# Side chains at a minibinder interface

Target, a carboxymuconolactone decarboxylase family protein from unclassified Sorangiineae: MPIQTGFVVHTAETAPEGSRPFLVGAKEQFGFVPAPMAKMASSPTVLESFLSNLPIFEKSSLSPIEREVVVMAVSVYNGCHYCVPMHTAILKRMDAPEDLINALRDGTRIGNPKLQALAEFTRRVLETRGHTGETALGAFFDAGFNQQSALDVVLGVSVFTLTTYAIRMTDAKLDPAFEAFKWTPVSGR

Starting design, a 66-residue minibinder: MKTLKELIDIFIKKYPQIAFIYFGNKPKTDKEIKKVVKSVKKNRDLFLQFDDDDSKEFYELAFNSD

The target site is mostly helical. It combines nonpolar residues such as F30, L54, P55, I90 and F160 with charged ones such as E58, K59, E68 and R93. All structures and binding effects here, however plausible, are predictions rather than measurements.

Each variant is built on and compared with the reference, the best design so far. Swapped residues belong to the binder, and the residues they touch belong to the target.

## Helix 2 and its surroundings

The first variant pairs I12F with Y22R. I12 grazes R93, while Y22 brushes Q29 and L51. Computed binding goes down sharply. F12 finds no steady partner and R22 only skims Q29, small changes that leave the size of the loss unexplained.

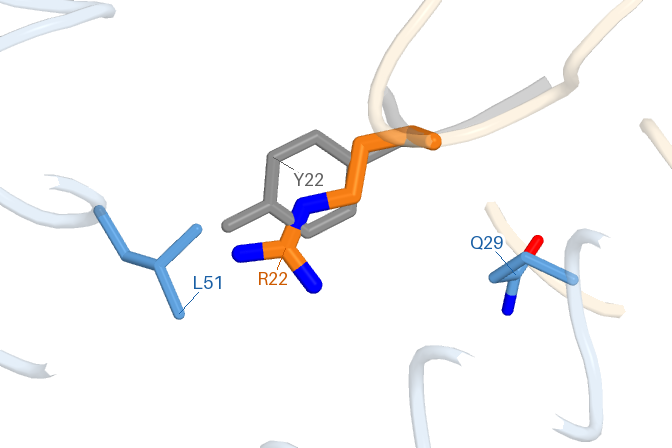
Y22R near Q29 and L51, with the old side chain gray, the new one orange and target residues blue. These views use one predicted model apiece and draw its polar contacts as dashes; the description keeps to bonds found in a majority of the models.

Next come Q17K and I21L. Q17 lies against L54, E58, E68, H87 and F160, hydrogen bonding to E68 and, through a backbone contact, E58. I21 touches the target's F50, L51 and L54. Predicted affinity decreases greatly, and no reliable pose emerges. Burying lysine's charge may be costly even near glutamates, though either swap could be responsible.

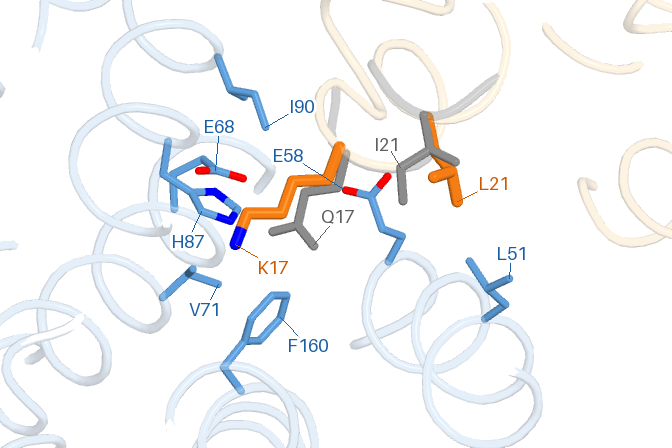
Q17K and I21L laid onto the reference pose, near L51, E58, E68 and H87.

Q17M alone changes the same glutamine, with its E68 hydrogen bond. This variant is expected to be a stronger binder and becomes the reference. Methionine gives up that bond but adds packing against F57, R67 and V71. A flexible, nonpolar chain probably fills this pocket better, outweighing a lost salt bridge between binder K13 and target D95.

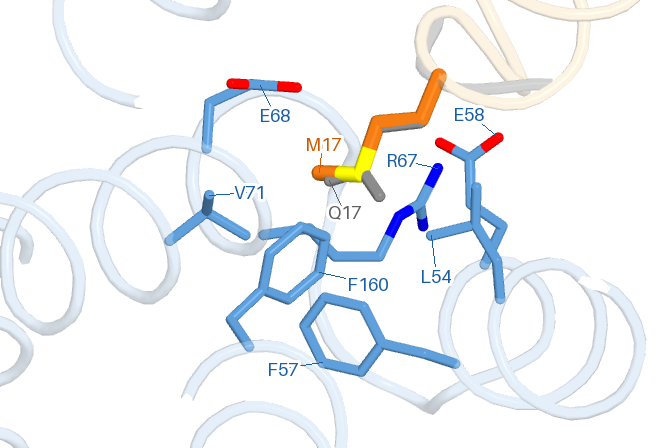
Q17M among L54, F57, E58, E68, V71 and F160.

P16S replaces a proline resting on P64, I90 and M94. The swap is predicted to be neutral and is not kept. Serine retains M94 and hydrogen bonds with E58 and E68, apparently an even trade of packing for polar contacts.

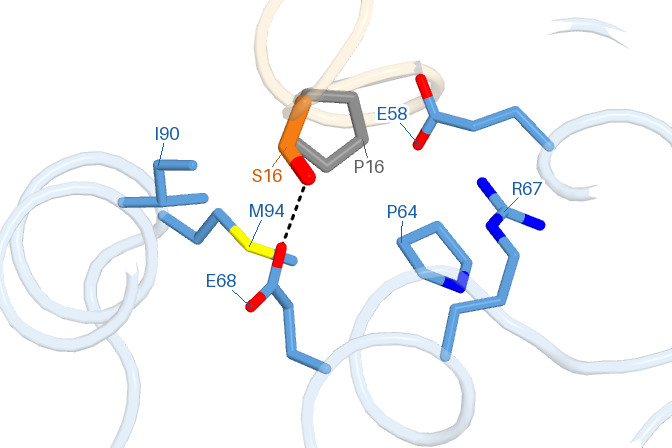
P16S beside E58, P64, E68, I90 and M94.

## Around the target's F30 and R93

K26F changes a loop lysine that only just reaches R93. Computed binding goes down. Phenylalanine does settle against R93, and binder K13 regains its salt bridge, so the contacts do not explain the decline.

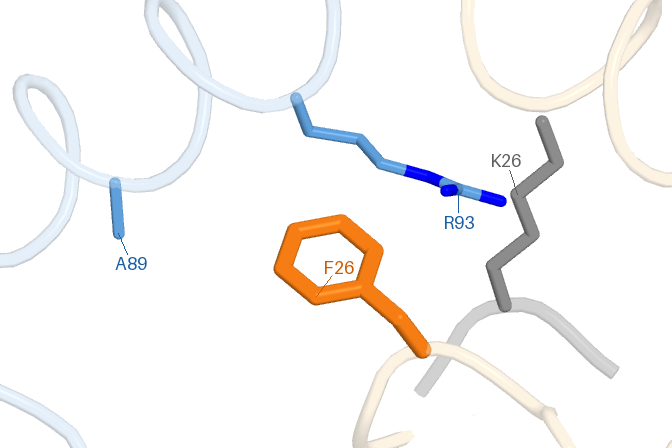
K26F near A89 and R93.

Another variant combines G24F with K26Y. G24 offers only a backbone hydrogen bond to R93, which K26 grazes. The pair is expected to enhance affinity, and both swaps enter the reference. F24 reaches F30 and F178, Y26 lies against R93, and binder A19 and F23 gain backbone hydrogen bonds to that arginine. Binder I21 meanwhile leaves the target's F50 and L51. Aromatic packing may steady the loop.

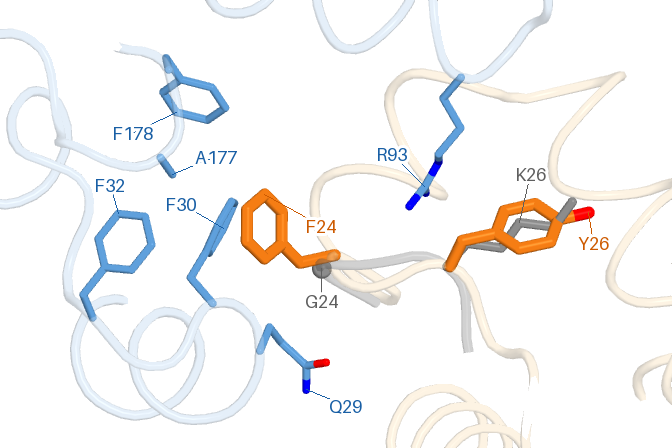
G24F and K26Y with F30, F32, R93 and F178.

F24G removes the ring touching F30 and F178 while leaving Y26 in place. Predicted affinity decreases. Glycine keeps its own bond to R93, but those from binder A19 and F23 disappear. This isolates a contribution from F24, probably both packing and loop positioning.

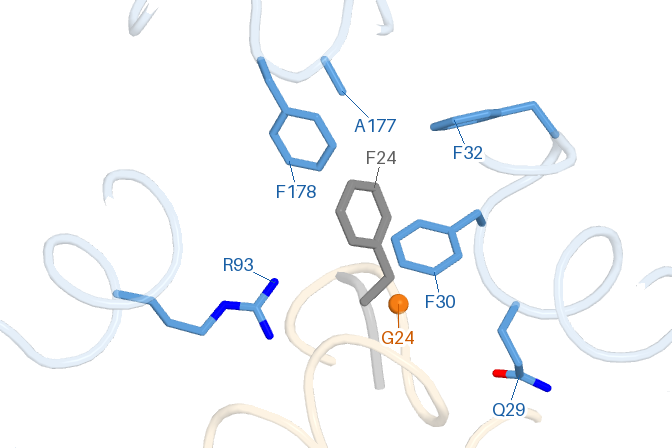
F24G facing F30, F32, R93 and F178.

I18Y and I21F enlarge two helix 2 residues. I18 contacts L54, P55 and E58, and I21 now contacts F30. The result is expected to be a weaker binder. F21 spreads onto the target's F50, L51, L54 and M86, but Y18 loses packing on L54 and E58, and binder L46 leaves P55. The extra bulk may unseat neighboring contacts.

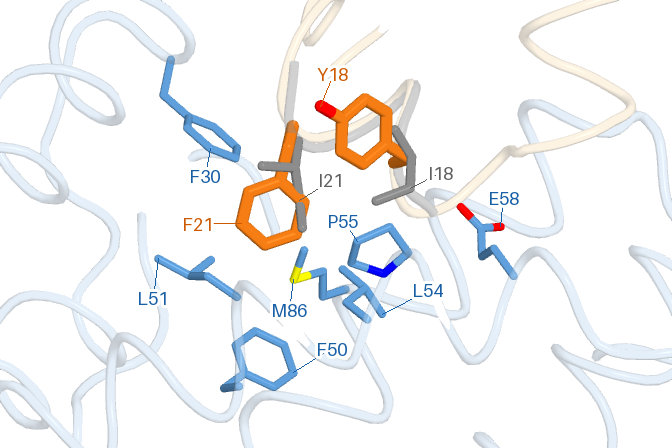
I18Y and I21F against F30, L51, L54, P55 and E58.

F24D puts a carboxylate in place of the ring on F30 and F178. It is predicted to be deleterious. Aspartate hydrogen bonds to Q29, but the ring contacts vanish, as do the bonds from binder A19 and F23 to R93. A small charged group seems a poor match for this aromatic patch.

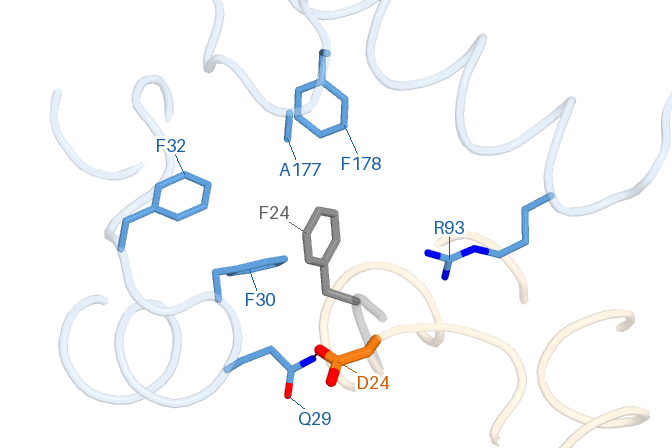
F24D near Q29, F30, R93 and F178.

## The edges of the site

K14E is paired with S39Q. K14 makes a backbone hydrogen bond with R67, and S39 hydrogen bonds to Q29. Computed binding goes up, so both are carried forward. E14 preserves the backbone bond, while Q39 both bonds to and packs against Q29. Glutamine's reach or a negative charge near R67 could help, but their effects are not separated.

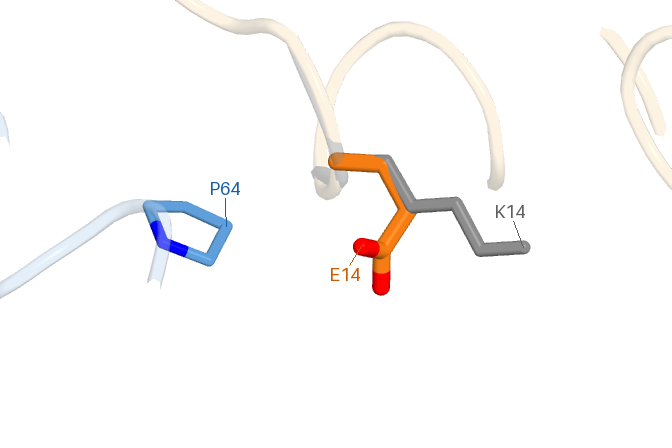
K14E near P64.

Q39F replaces the glutamine that bonds to and leans on Q29. This swap is expected to reduce affinity. The ring still touches Q29 but cannot hydrogen bond, suggesting that this position needs a polar group.

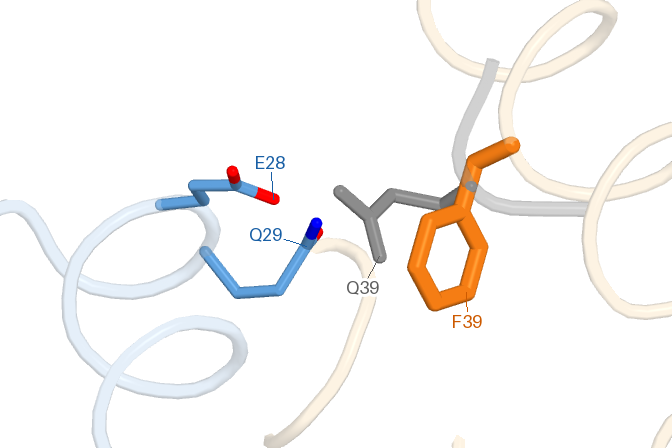
Q39F beside E28 and Q29.

In helix 4, Q49E alters a residue resting on P55. Predicted affinity decreases. Glutamate leaves P55 for a salt bridge with K59, which, if exposed to water, may not repay the lost packing.

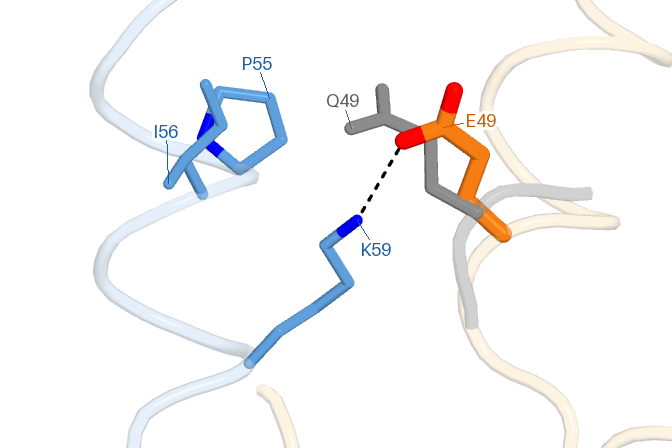
Q49E near P55, I56 and K59.

## The pocket and its neighbors

M17D comes with I18Y. M17 fills the pocket lined by F57, V71, H87 and F160, while I18 touches L54 and P55. The variant is expected to be a much weaker binder. D17 loses most pocket contacts and sits near the like charges of E58 and E68, and Y18 loses L54. Repulsion and an underfilled pocket are likely causes, though the swaps are not separated.

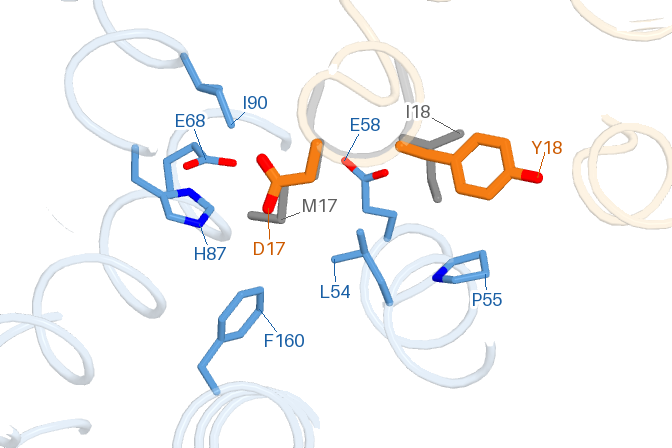
M17D and I18Y with L54, P55, E58, E68 and F160.

I21P and Q39A change the residues touching F30 and Q29, respectively. Computed binding goes down. P21 contacts both, but A39 has no stable partner, and binder A19 and F20 lose contacts with R93. Proline may distort helix 2, and alanine cannot replace glutamine's hydrogen bond.

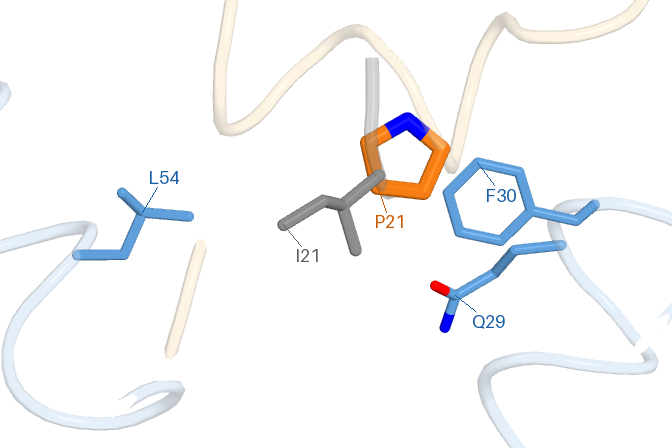
I21P near Q29, F30 and L54.

Y15D changes a loop tyrosine lying against E58. It is predicted to be strongly deleterious, leaving no dependable pose. Losing the ring and placing a negative charge near E58 could both contribute.

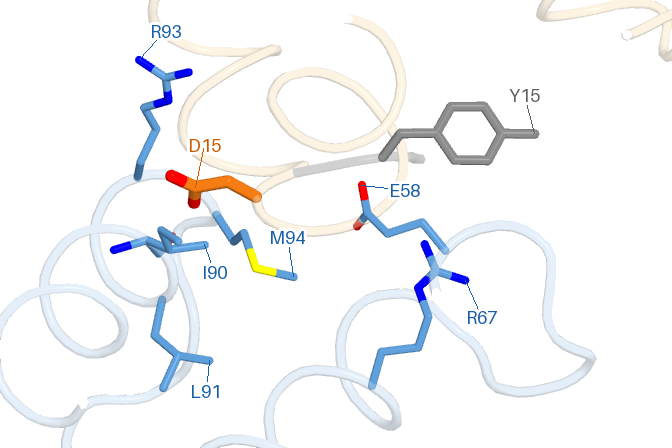
Y15D laid onto the reference pose, near E58, R67 and R93.

E14Q and F23L alter residues that make backbone hydrogen bonds with R67 and R93, respectively. Predicted affinity decreases. Q14 keeps its bond, but L23 loses its own and merely brushes Q29, while binder F24 leaves F178. The loop may have shifted, although removing the charge at 14 could also matter.

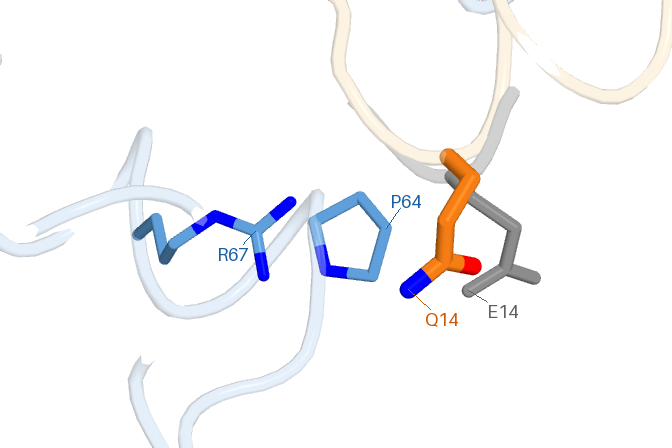
E14Q beside P64 and R67.

F24M is combined with K38D. In this reference F24 touches F30, F32 and F178, whereas K38 has no lasting target contact. The pair is expected to reduce affinity. Of those rings M24 reaches only F30, binder A19 and F23 lose their R93 bonds, and D38 stays unengaged. Methionine seems unable to stand in for the ring, though K38D may contribute.

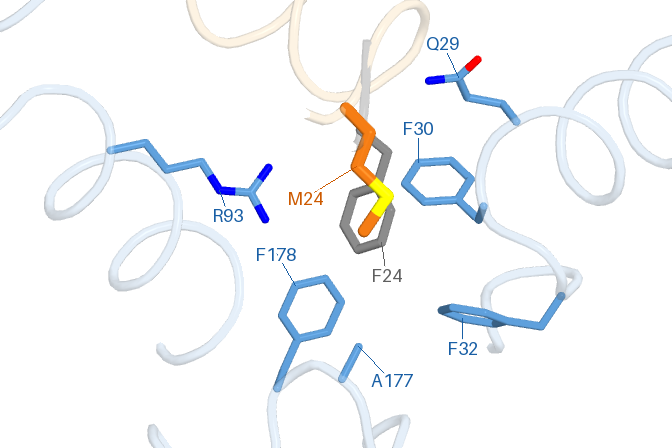
F24M facing F30, F32, R93 and F178.

M17L and F23L change the pocket methionine and a loop residue whose backbone bonds with R93. Computed binding goes down steeply. L17 retains E58, H87 and F160 but loses the other pocket contacts, and L23 only grazes R93. The earlier variant containing F23L suffers less, hinting that branched leucine fits the pocket poorly.

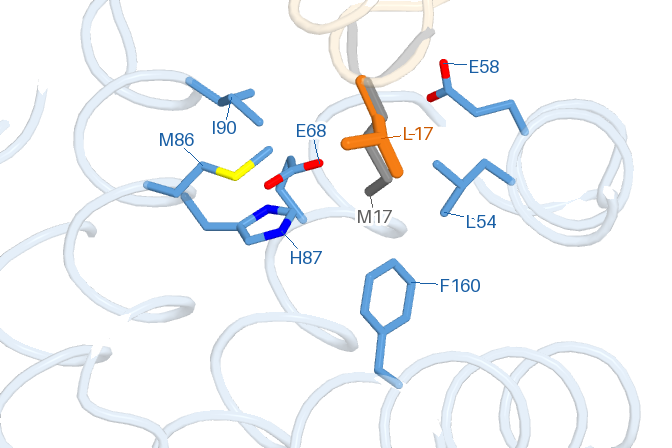
M17L among L54, E58, E68, H87 and F160.

## What this target wants

The best design carries K14E, Q17M, G24F, K26Y and S39Q. It has a confidently modelled interface and is expected to be a much stronger binder than the start.

Its sequence: MKTLKELIDIFIKEYPMIAFIYFFNYPKTDKEIKKVVKQVKKNRDLFLQFDDDDSKEFYELAFNSD

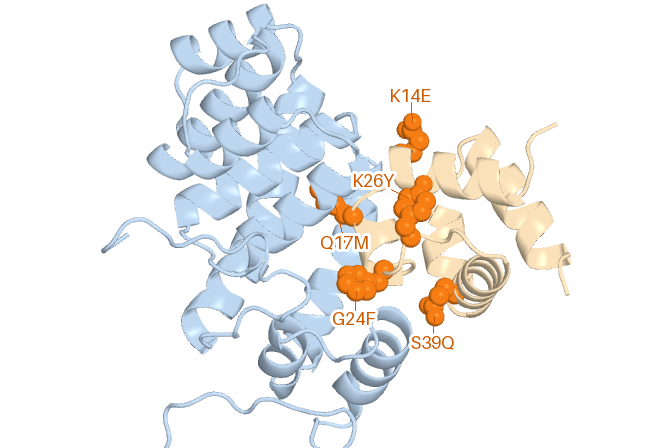
The whole complex, with the target pale blue, the binder pale orange and side chains that differ from the start as orange spheres.

The predictions favor two binder anchors: a long, unbranched, nonpolar methionine at 17, reaching the target's F57, V71 and F160, and a phenylalanine at 24 against F30, F32 and F178. Between them, binder F20 covers the target's M86, I90 and R93, and backbone hydrogen bonds from binder positions 19, 23 and 24 hold R93.

Around these anchors, the predictions favor keeping the binder's Y15 against E58, a polar glutamine at 39 for Q29, and neutral Q49 on P55. Isoleucines at 18 and 21 and phenylalanine at 23 also appear preferable, though only paired swaps test them, and E14 and Y26 have no isolated benefit. Position 16 tolerates serine.

They disfavor charge at 17, aspartate at 15 or 24, and trading packing for a peripheral salt bridge. Added bulk appears useful only where it leaves neighboring contacts largely intact.